# Side-chain swaps in a nanobody against a Peribacillus C40 family peptidase

Target peptidase sequence: MEAASYHTKAIKVAKSELGTKYKTGGISSSGFDCSGLVKYSYQKAGKNLPRTAADIYKIGKKVKSVQKGDLMFFAPNEAKKPTHVAIYIGNNEFIHSSSSKGVSYAKTIIVIESQSILVRSVYNRRKSSLM

Starting nanobody sequence: EVQLLESGGGLVQPGGSLRLSCAASGFKSDESSDSWVRQAPGKGPEWVSGIDSSGPETYYADSVKGRFTISRDNSKNTLYLQMNSLRAEDTAVYYCARFVIDDDGSIRLYRGQGTLVTVSS

This is the structural model for those sequences.
Amino acid sequence: MEAASYHTKAIKVAKSELGTKYKTGGISSSGFDCSGLVKYSYQKAGKNLPRTAADIYKIGKKVKSVQKGDLMFFAPNEAKKPTHVAIYIGNNEFIHSSSSKGVSYAKTIIVIESQSILVRSVYNRRKSSLM
Amino acid sequence: EVQLLESGGGLVQPGGSLRLSCAASGFKSDESSDSWVRQAPGKGPEWVSGIDSSGPETYYADSVKGRFTISRDNSKNTLYLQMNSLRAEDTAVYYCARFVIDDDGSIRLYRGQGTLVTVSS
């Protein structure tokens, strides 16, 4: 059993859907909404997530630093009920399904300047320490 | 309080080299995600290079790949950008940027004032 497989697999699944159109309520390759892409990607990786961004946020664990596979939640200025979710893929990038571009990349640092972003992990992070 | 201070910019000929430094103070860098971002006159910001919070993976924009090298010295809390084979289109103000996760789980961005790099013959 290799601990890196959840998030690595989920990222690969999400990348394989680049260009798939946005569809409200969508949870498959025929179209995704934001949380639909995240749920689909992690489900294919063996982790079942709730359907909505807000519910995924509730089950997520706080982290001290962002790593590949972590989820980025976008909330209006209130920051209490996320309305959008993406997967951080490293390289200052995240992948998401947006209403304007479908499944696409965006640069984290550019987006941070204009939006509040919360980060959570939905998988068990593997620590590099071995005893 | 975290502060970032860039240095090492200047005027250089095409084909030349510069090494930028970004000294961080106020907090440690091993839990941050660090980047170099540049802004050329009249253009929007362009992400140039990044290094993840745990190292050692480094990332580059296609426009600088093979010419620029990002590195970080966590013991000195300093981020570097080695720029080789400079071209006129590399002329920009270069900013180091650091994002960390606050106690409430939100991302906080820190950015320096920038250092000007001018590549001109």
């Amino acid at each position: 059993m290799e601990a890196a497989s959840y998030h690595t697999k989920a990222i690969k699944v999400a990348k394989s859907e680049l260009g798939t159109k946005y569809k409200t309520g969508g949870i498959s390759s025929s179209g995704f909404d934001c949380s639909g892409l995240v749920k689909y990607s992690y489900q294919k990786a063996g982790k079942n997530l709730p359907r909505t961004a807000a519910d995924i946020y509730k089950i997520g664990k706080k982290v001290k630093s962002v790593q590949k596979g972590d989820l980025m939640f976008f909330a209006p200025n209130e920051a209490k009920k996320p309305t959008h979710v993406a997967i951080y893929i490293g390289n200052n990038e995240f992948i998401h399904s947006s209403s304007s571009k479908g499944v696409s990349y965006a640069k984290t640092i550019i987006v941070i300047e204009s939006q509040s972003i919360l980060v959570r992990s939905v998988y068990n992070r593997r620590k590099s320490s071995l005893m | 309080e975290v502060q970032l201070l860039e240095s090492g910019g200047g005027l250089v000929q095409p084909g030349g080299s510069l090494r930028l430094s970004c000294a961080a103070s106020g907090f440690k860098s091993d839990e941050s995600s660090d980047s170099w971002v540049r802004q050329a006159p009249g253009k929007g910001p362009e992400w140039v290079s990044g290094i993840d919070s745990s190292g050692p993976e480094t990332y580059y924009a296609d426009s600088v790949k093979g010419r620029f090298t990002i590195s970080r010295d966590n013991s000195k809390n300093t981020l570097y950008l080695q720029m080789n084979s400079l071209r006129a289109e590399d002329t920009a103000v270069y900013y180091c940027a650091r994002f960390v996760i606050d106690d409430d789980g939100s991302i906080r961005l820190y950015r320096g004032q920038g250092t000007l790099v001018t590549v001109s013959s």

The site comprised the target's Lys62–Lys68 loop, the region from Tyr88 to Asn92, a helical patch around Ile109 and Ile112, and the Ile117–Val119 strand. The nanobody's CDR3 paired with that strand and covered the nearby hydrophobic side chains, while CDR2 and the framework added packing and salt bridges.

All structures and effects on binding came from computational prediction, not measurement. Numbering is sequential along each chain rather than by an antibody scheme, and residues below belong to the nanobody unless assigned to the target. Each design was built on, and compared with, the best so far, called the reference.

## Gly105Phe + Leu109Tyr

In CDR3, Gly105 shared a backbone hydrogen bond with target Val119, and Leu109 lay against target Ile109, Ile112 and Glu113. With these swaps, predicted binding went down, and the start remained the reference. No reliable binding mode emerged. Either aromatic ring may have crowded the interface, but their effects could not be separated.

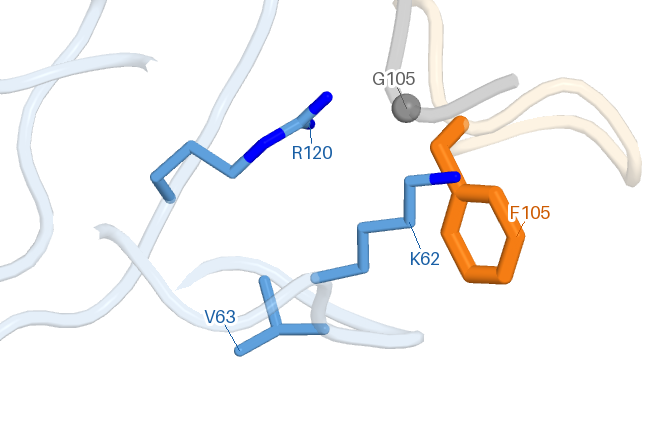
Gly105Phe beside target Lys62, Val63 and Arg120, with the old residue in gray, the new one in orange and the target in blue. Dashes in these pictures mark polar contacts in a single prediction; the description keeps to bonds found in a majority of the models.

## Phe99Ile + Gly105Asn

Phe99 in CDR3 touched target Val66, Thr108, Ile109 and Ile112, while Gly105 bonded to target Val119. Grafting these swaps onto the reference left its modelled grip about the same, and neither was kept. Ile99 retained target Ile109 and Ile112. Asn105 met target Lys62 and bonded to the target's Val119 backbone, but Asp103 lost its backbone hydrogen bond to target Lys62. Gains and losses may have cancelled.

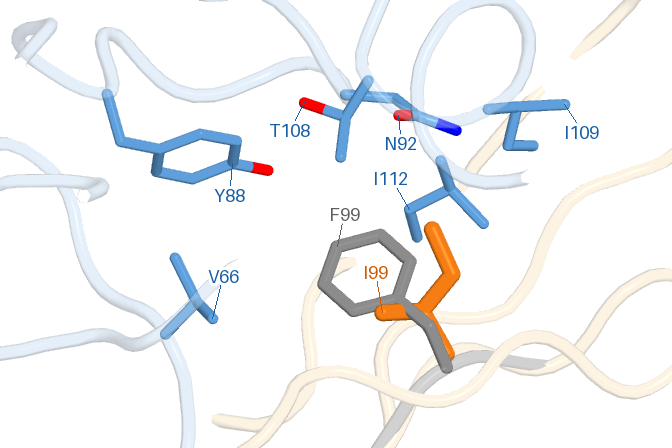
Phe99Ile among target Val66, Thr108, Ile109 and Ile112.

## Ala97Val + Ile101Thr

In CDR3, Ala97 rested on target Ile109, and Ile101 on target Lys64, Ser65, Val66 and Val119. The pair was expected to weaken the complex and was dropped. The nanobody could not be placed with confidence. Threonine may have been too small and polar beside the target's valines, although added bulk at position 97 could also have mattered.

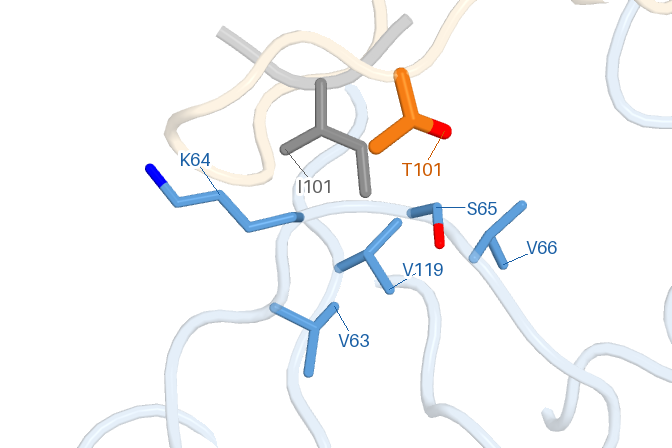
Ile101Thr beside target Val63 to Val66 and Val119.

## Phe99Val

The Phe99 ring spanned target Val66, Thr108, Ile109 and Ile112. With valine there, predicted binding went up, and this design became the reference. Val99 touched only target Ile112, so the contacts did not explain the gain. A compact side chain possibly let the rest of CDR3 settle more comfortably.

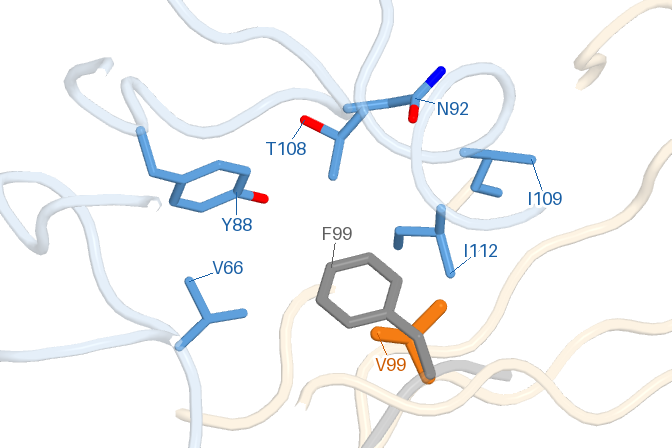
Phe99Val among target Val66, Thr108, Ile109 and Ile112.

## Ser33Asn + Ile101Leu

Ser33 in CDR1 grazed target Val66, and Ile101 lay against target Lys64 to Val66 and Val119. Adding both swaps improved the reference's modelled grip, and both were carried forward. Asn33 hydrogen-bonded to the target's Val66 backbone, Leu101 extended the existing packing to target Val63, and Asp104 gained a backbone hydrogen bond to target Arg120. The amide's longer reach and leucine's different branching could each have suited this target loop.

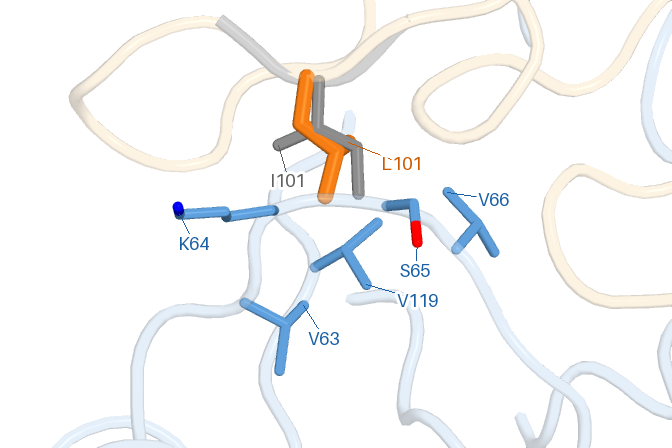
Ile101Leu beside target Val63 to Val66 and Val119.

## Asp52Ile + Glu57Trp

In CDR2, Asp52 hydrogen-bonded to target Tyr88, and Glu57 formed a salt bridge with target Lys68. These swaps were expected to weaken the complex greatly and were discarded. The prediction gave no dependable arrangement of the chains. Replacing both carboxylates with hydrophobic groups probably deprived a polar patch of its partners.

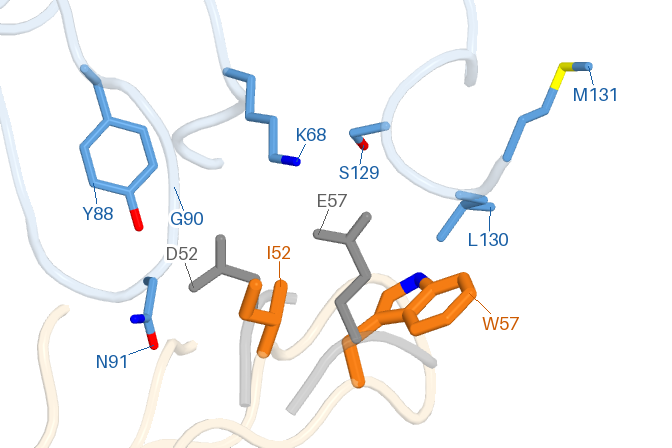
Asp52Ile + Glu57Trp near target Lys68, Tyr88, Gly90 and Asn91.

## Ser54Asp

Ser54 in CDR2 sat against target Gln67. With aspartate, predicted binding stayed about level, and the reference was retained. Asp54 kept that contact, while target Tyr88 gained a hydrogen bond from Asn33 and packing from Asp52. The new charge formed no salt bridge, which may be why it mattered little here.

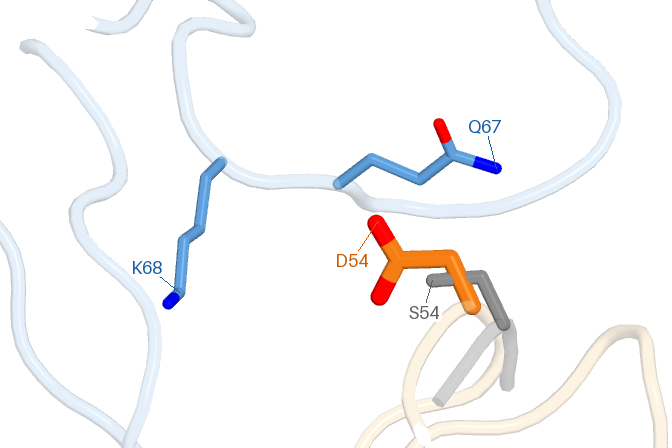
Ser54Asp beside target Gln67 and Lys68.

## Leu101Tyr

Leu101 nestled against target Val63 to Val66 and Val119. Grafting tyrosine onto the reference sharply loosened its predicted grip, so leucine stayed. No trustworthy complex was obtained. The long, rigid phenol probably did not fit the space between the target's loop and strand.

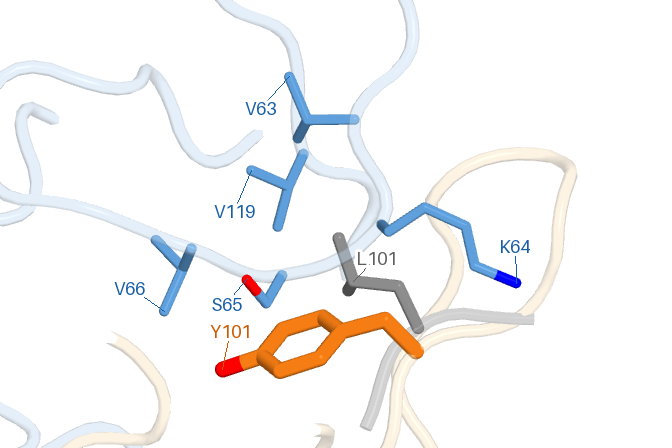
Leu101Tyr beside target Val63 to Val66 and Val119.

## Asn33Ser + Glu57Lys

Asn33 bonded to the target's Val66 backbone, and Glu57 paired with target Lys68. The swaps were expected to weaken the complex severely and were not kept. Neither new residue held a stable contact, and Ser53 lost its hydrogen bond to target Ser65, although Trp47 picked up target Lys107. Repulsion from target Lys68 and serine's shorter reach were both plausible causes.

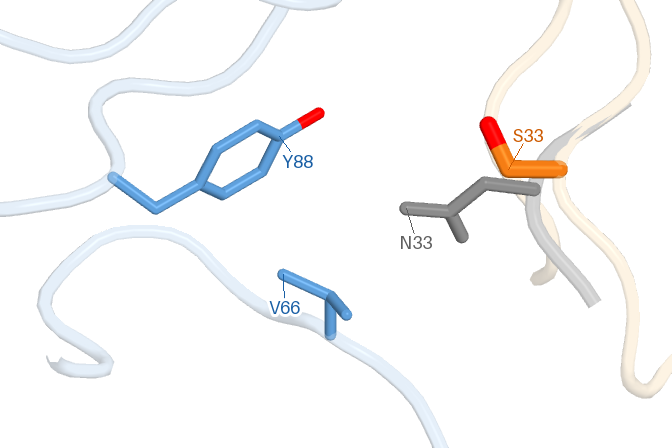
Asn33Ser near target Val66 and Tyr88.

## Ser35Gly + Ser54Asp

Ser35 in CDR1 only brushed target Ile109, and Ser54 touched target Gln67. With this pair, predicted binding rose, and the design became the reference. Gly35 made no lasting contact, and Asp54 stayed on target Gln67. Trp47 gained a hydrogen bond to target Asn91 and Asp52 packed against target Tyr88, while Asp104 lost its bond to target Arg120. Since Ser54Asp alone had changed little, the gain pointed to Ser35Gly, by itself or in combination. Glycine may have given neighbouring side chains room to adjust.

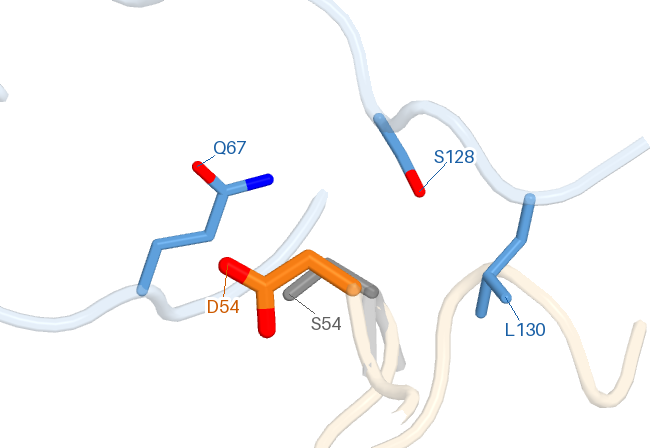
Ser54Asp near target Gln67, Ser128 and Leu130.

## Tyr59Ser + Leu109Tyr

Tyr59 in CDR2 leaned on target Asn91, and Leu109 covered target Ile109, Ile112 and Glu113. Introducing these swaps loosened the reference's modelled grip, and they were dropped. Both positions kept their partners, and Tyr109 added a hydrogen bond to target Glu113. Val37 met target Ile109 and Asp104 regained target Arg120, but Trp47 lost its bond to target Asn91 and its packing on target Ile109. The disturbance around Trp47 may have outweighed the additions.

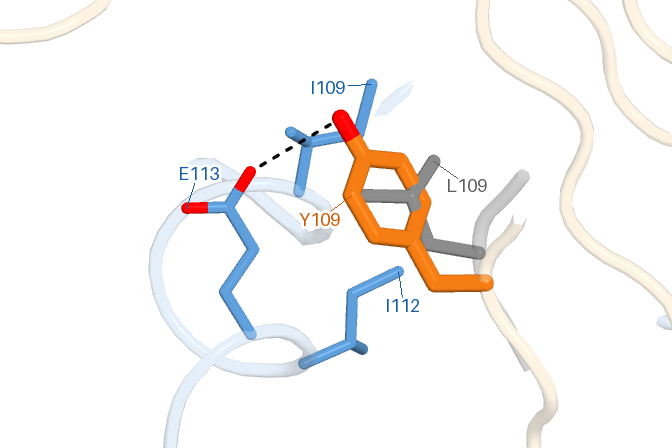
Leu109Tyr beside target Ile109, Ile112 and Glu113.

## Leu101Gln + Gly105Lys

Leu101 contacted target Val63 to Val66 and Val119, the last also being the backbone partner of Gly105. The pair was expected to weaken the complex greatly and was rejected. Gln101 kept only target Val63 to Ser65, Lys105 lost the backbone bond and just skimmed target Leu118, and Val99 left target Ile112. New contacts from Asn33, Trp47 and Asp52 to target Asn92, Lys107 and Gly90, respectively, suggested a shifted nanobody. The polar side chains were probably ill suited to the surroundings of target Val119.

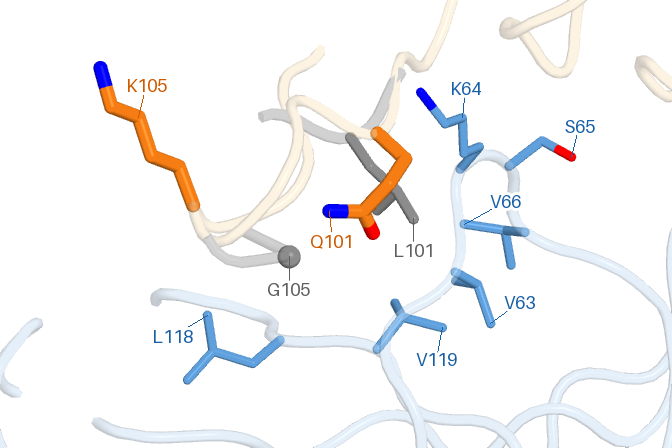
Leu101Gln + Gly105Lys near target Val63 to Val66, Leu118 and Val119.

## Asp52Lys

Asp52 lay against target Tyr88 and hydrogen-bonded to it and to the target's Asn91 backbone. With lysine, predicted binding fell steeply, so aspartate stayed. The nanobody's placement was uncertain. Lysine's side chain cannot accept hydrogen bonds, and its length and positive charge were probably unwelcome near target Lys68.

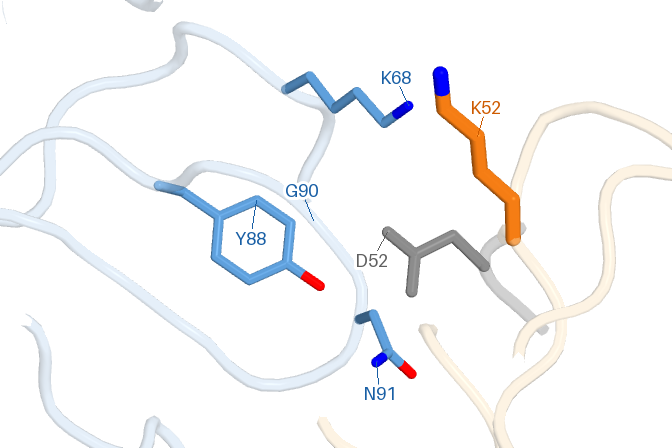
Asp52Lys, laid onto the reference's pose, near target Lys68, Tyr88, Gly90 and Asn91.

## Gly55Ile + Leu101Thr

Gly55 in CDR2 had no consistent partner, whereas Leu101 lay along target Val63 to Val66 and Val119. Grafting on these swaps greatly loosened the predicted grip, and the reference stood. Ile55 reached target Lys127 and Tyr59 met target Gly90, but Thr101 only grazed the target loop and lost target Val119. Poorer packing at position 101 was a likely cause, although losing glycine's flexibility may have contributed.

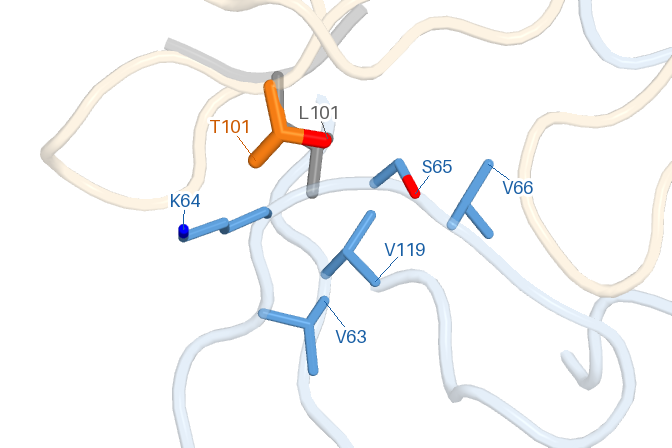
Leu101Thr beside target Val63 to Val66 and Val119.

## Asn33Ile + Asp52Ser

Asn33 touched target Val66 and bonded to its backbone, while Asp52 bonded to target Tyr88 and Asn91. These swaps were expected to make the complex much weaker, and neither was kept. No convincing binding mode was found. Isoleucine lacks a polar group and serine lacks aspartate's reach and charge, so hydrogen bonds may have failed at either position.

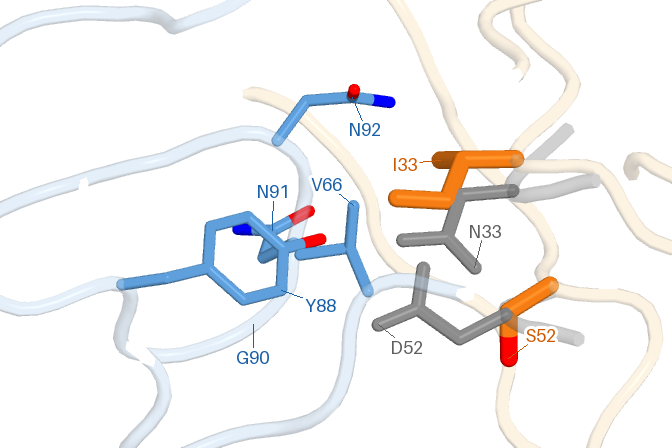
Asn33Ile + Asp52Ser near target Val66, Tyr88, Asn91 and Asn92.

## Glu31Tyr

Glu31 in CDR1 lightly touched target Lys64 and Ser65. With tyrosine, predicted binding went down, and glutamate was retained. Tyr31 packed against target Lys64, so lost contact did not readily explain the decline. A longer-range attraction between glutamate and that lysine may have been worth more.

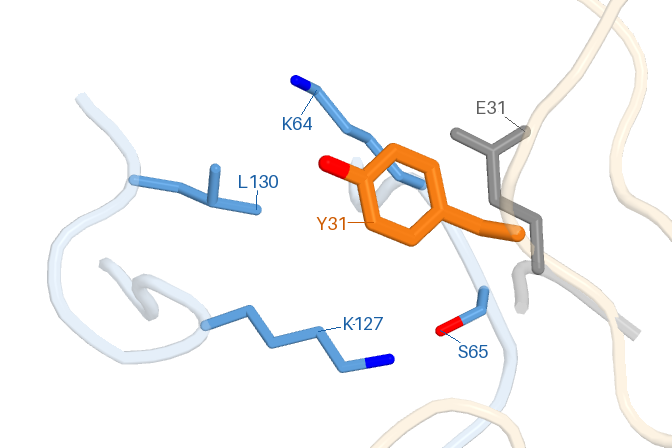
Glu31Tyr near target Lys64, Ser65, Lys127 and Leu130.

## Ser33Asn + Ser35Gly + Ser54Asp + Phe99Val + Ile101Leu

The best design overall carried these swaps. It ranked far above the start in predicted binding, and its interface was modelled with confidence.

Final nanobody sequence: EVQLLESGGGLVQPGGSLRLSCAASGFKSDESNDGWVRQAPGKGPEWVSGIDSDGPETYYADSVKGRFTISRDNSKNTLYLQMNSLRAEDTAVYYCARVVLDDDGSIRLYRGQGTLVTVSS

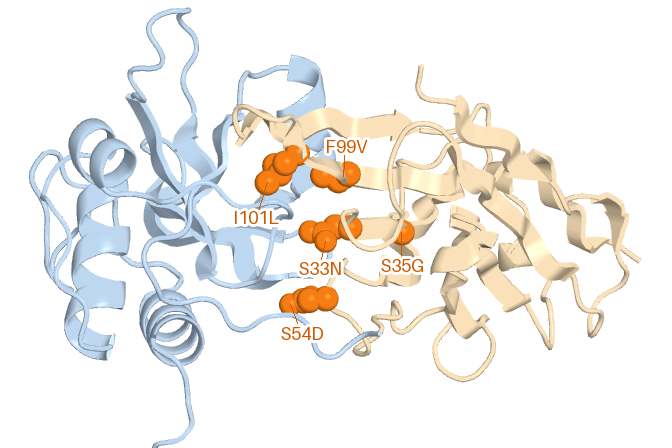
The whole final complex, with the target in pale blue, the nanobody in pale orange and side chains that differ from the start as orange spheres.

## What the target wants from a binder

The predictions favored an aliphatic CDR3 face: a compact valine at 99 against target Ile112, leucine at 101 between the target's Val63–Val66 stretch and Val119, and Ile107 and Leu109 against the target helix. Gly105 and Ile107 tied this face to the target strand through backbone hydrogen bonds.

Around it, they favored matched polar groups: Asn33 for the target's Val66 backbone, Asp52 for target Tyr88 and Asn91, Ser53 for target Ser65, and Glu57 and Arg111 opposite target Lys68 and Glu113. Trp47 and Tyr59 lay against target Asn91, and glycine at 35 was preferred when accompanied by Asp54.

Single swaps argued against tyrosine at 101 or 31 and lysine at 52. Paired swaps argued, less directly, against polar residues at 101, bulky ones at 105, tyrosine at 109, and giving up Asn33 or Glu57. Overall, predicted binding appeared to depend more on suitable size and charge than on added contacts.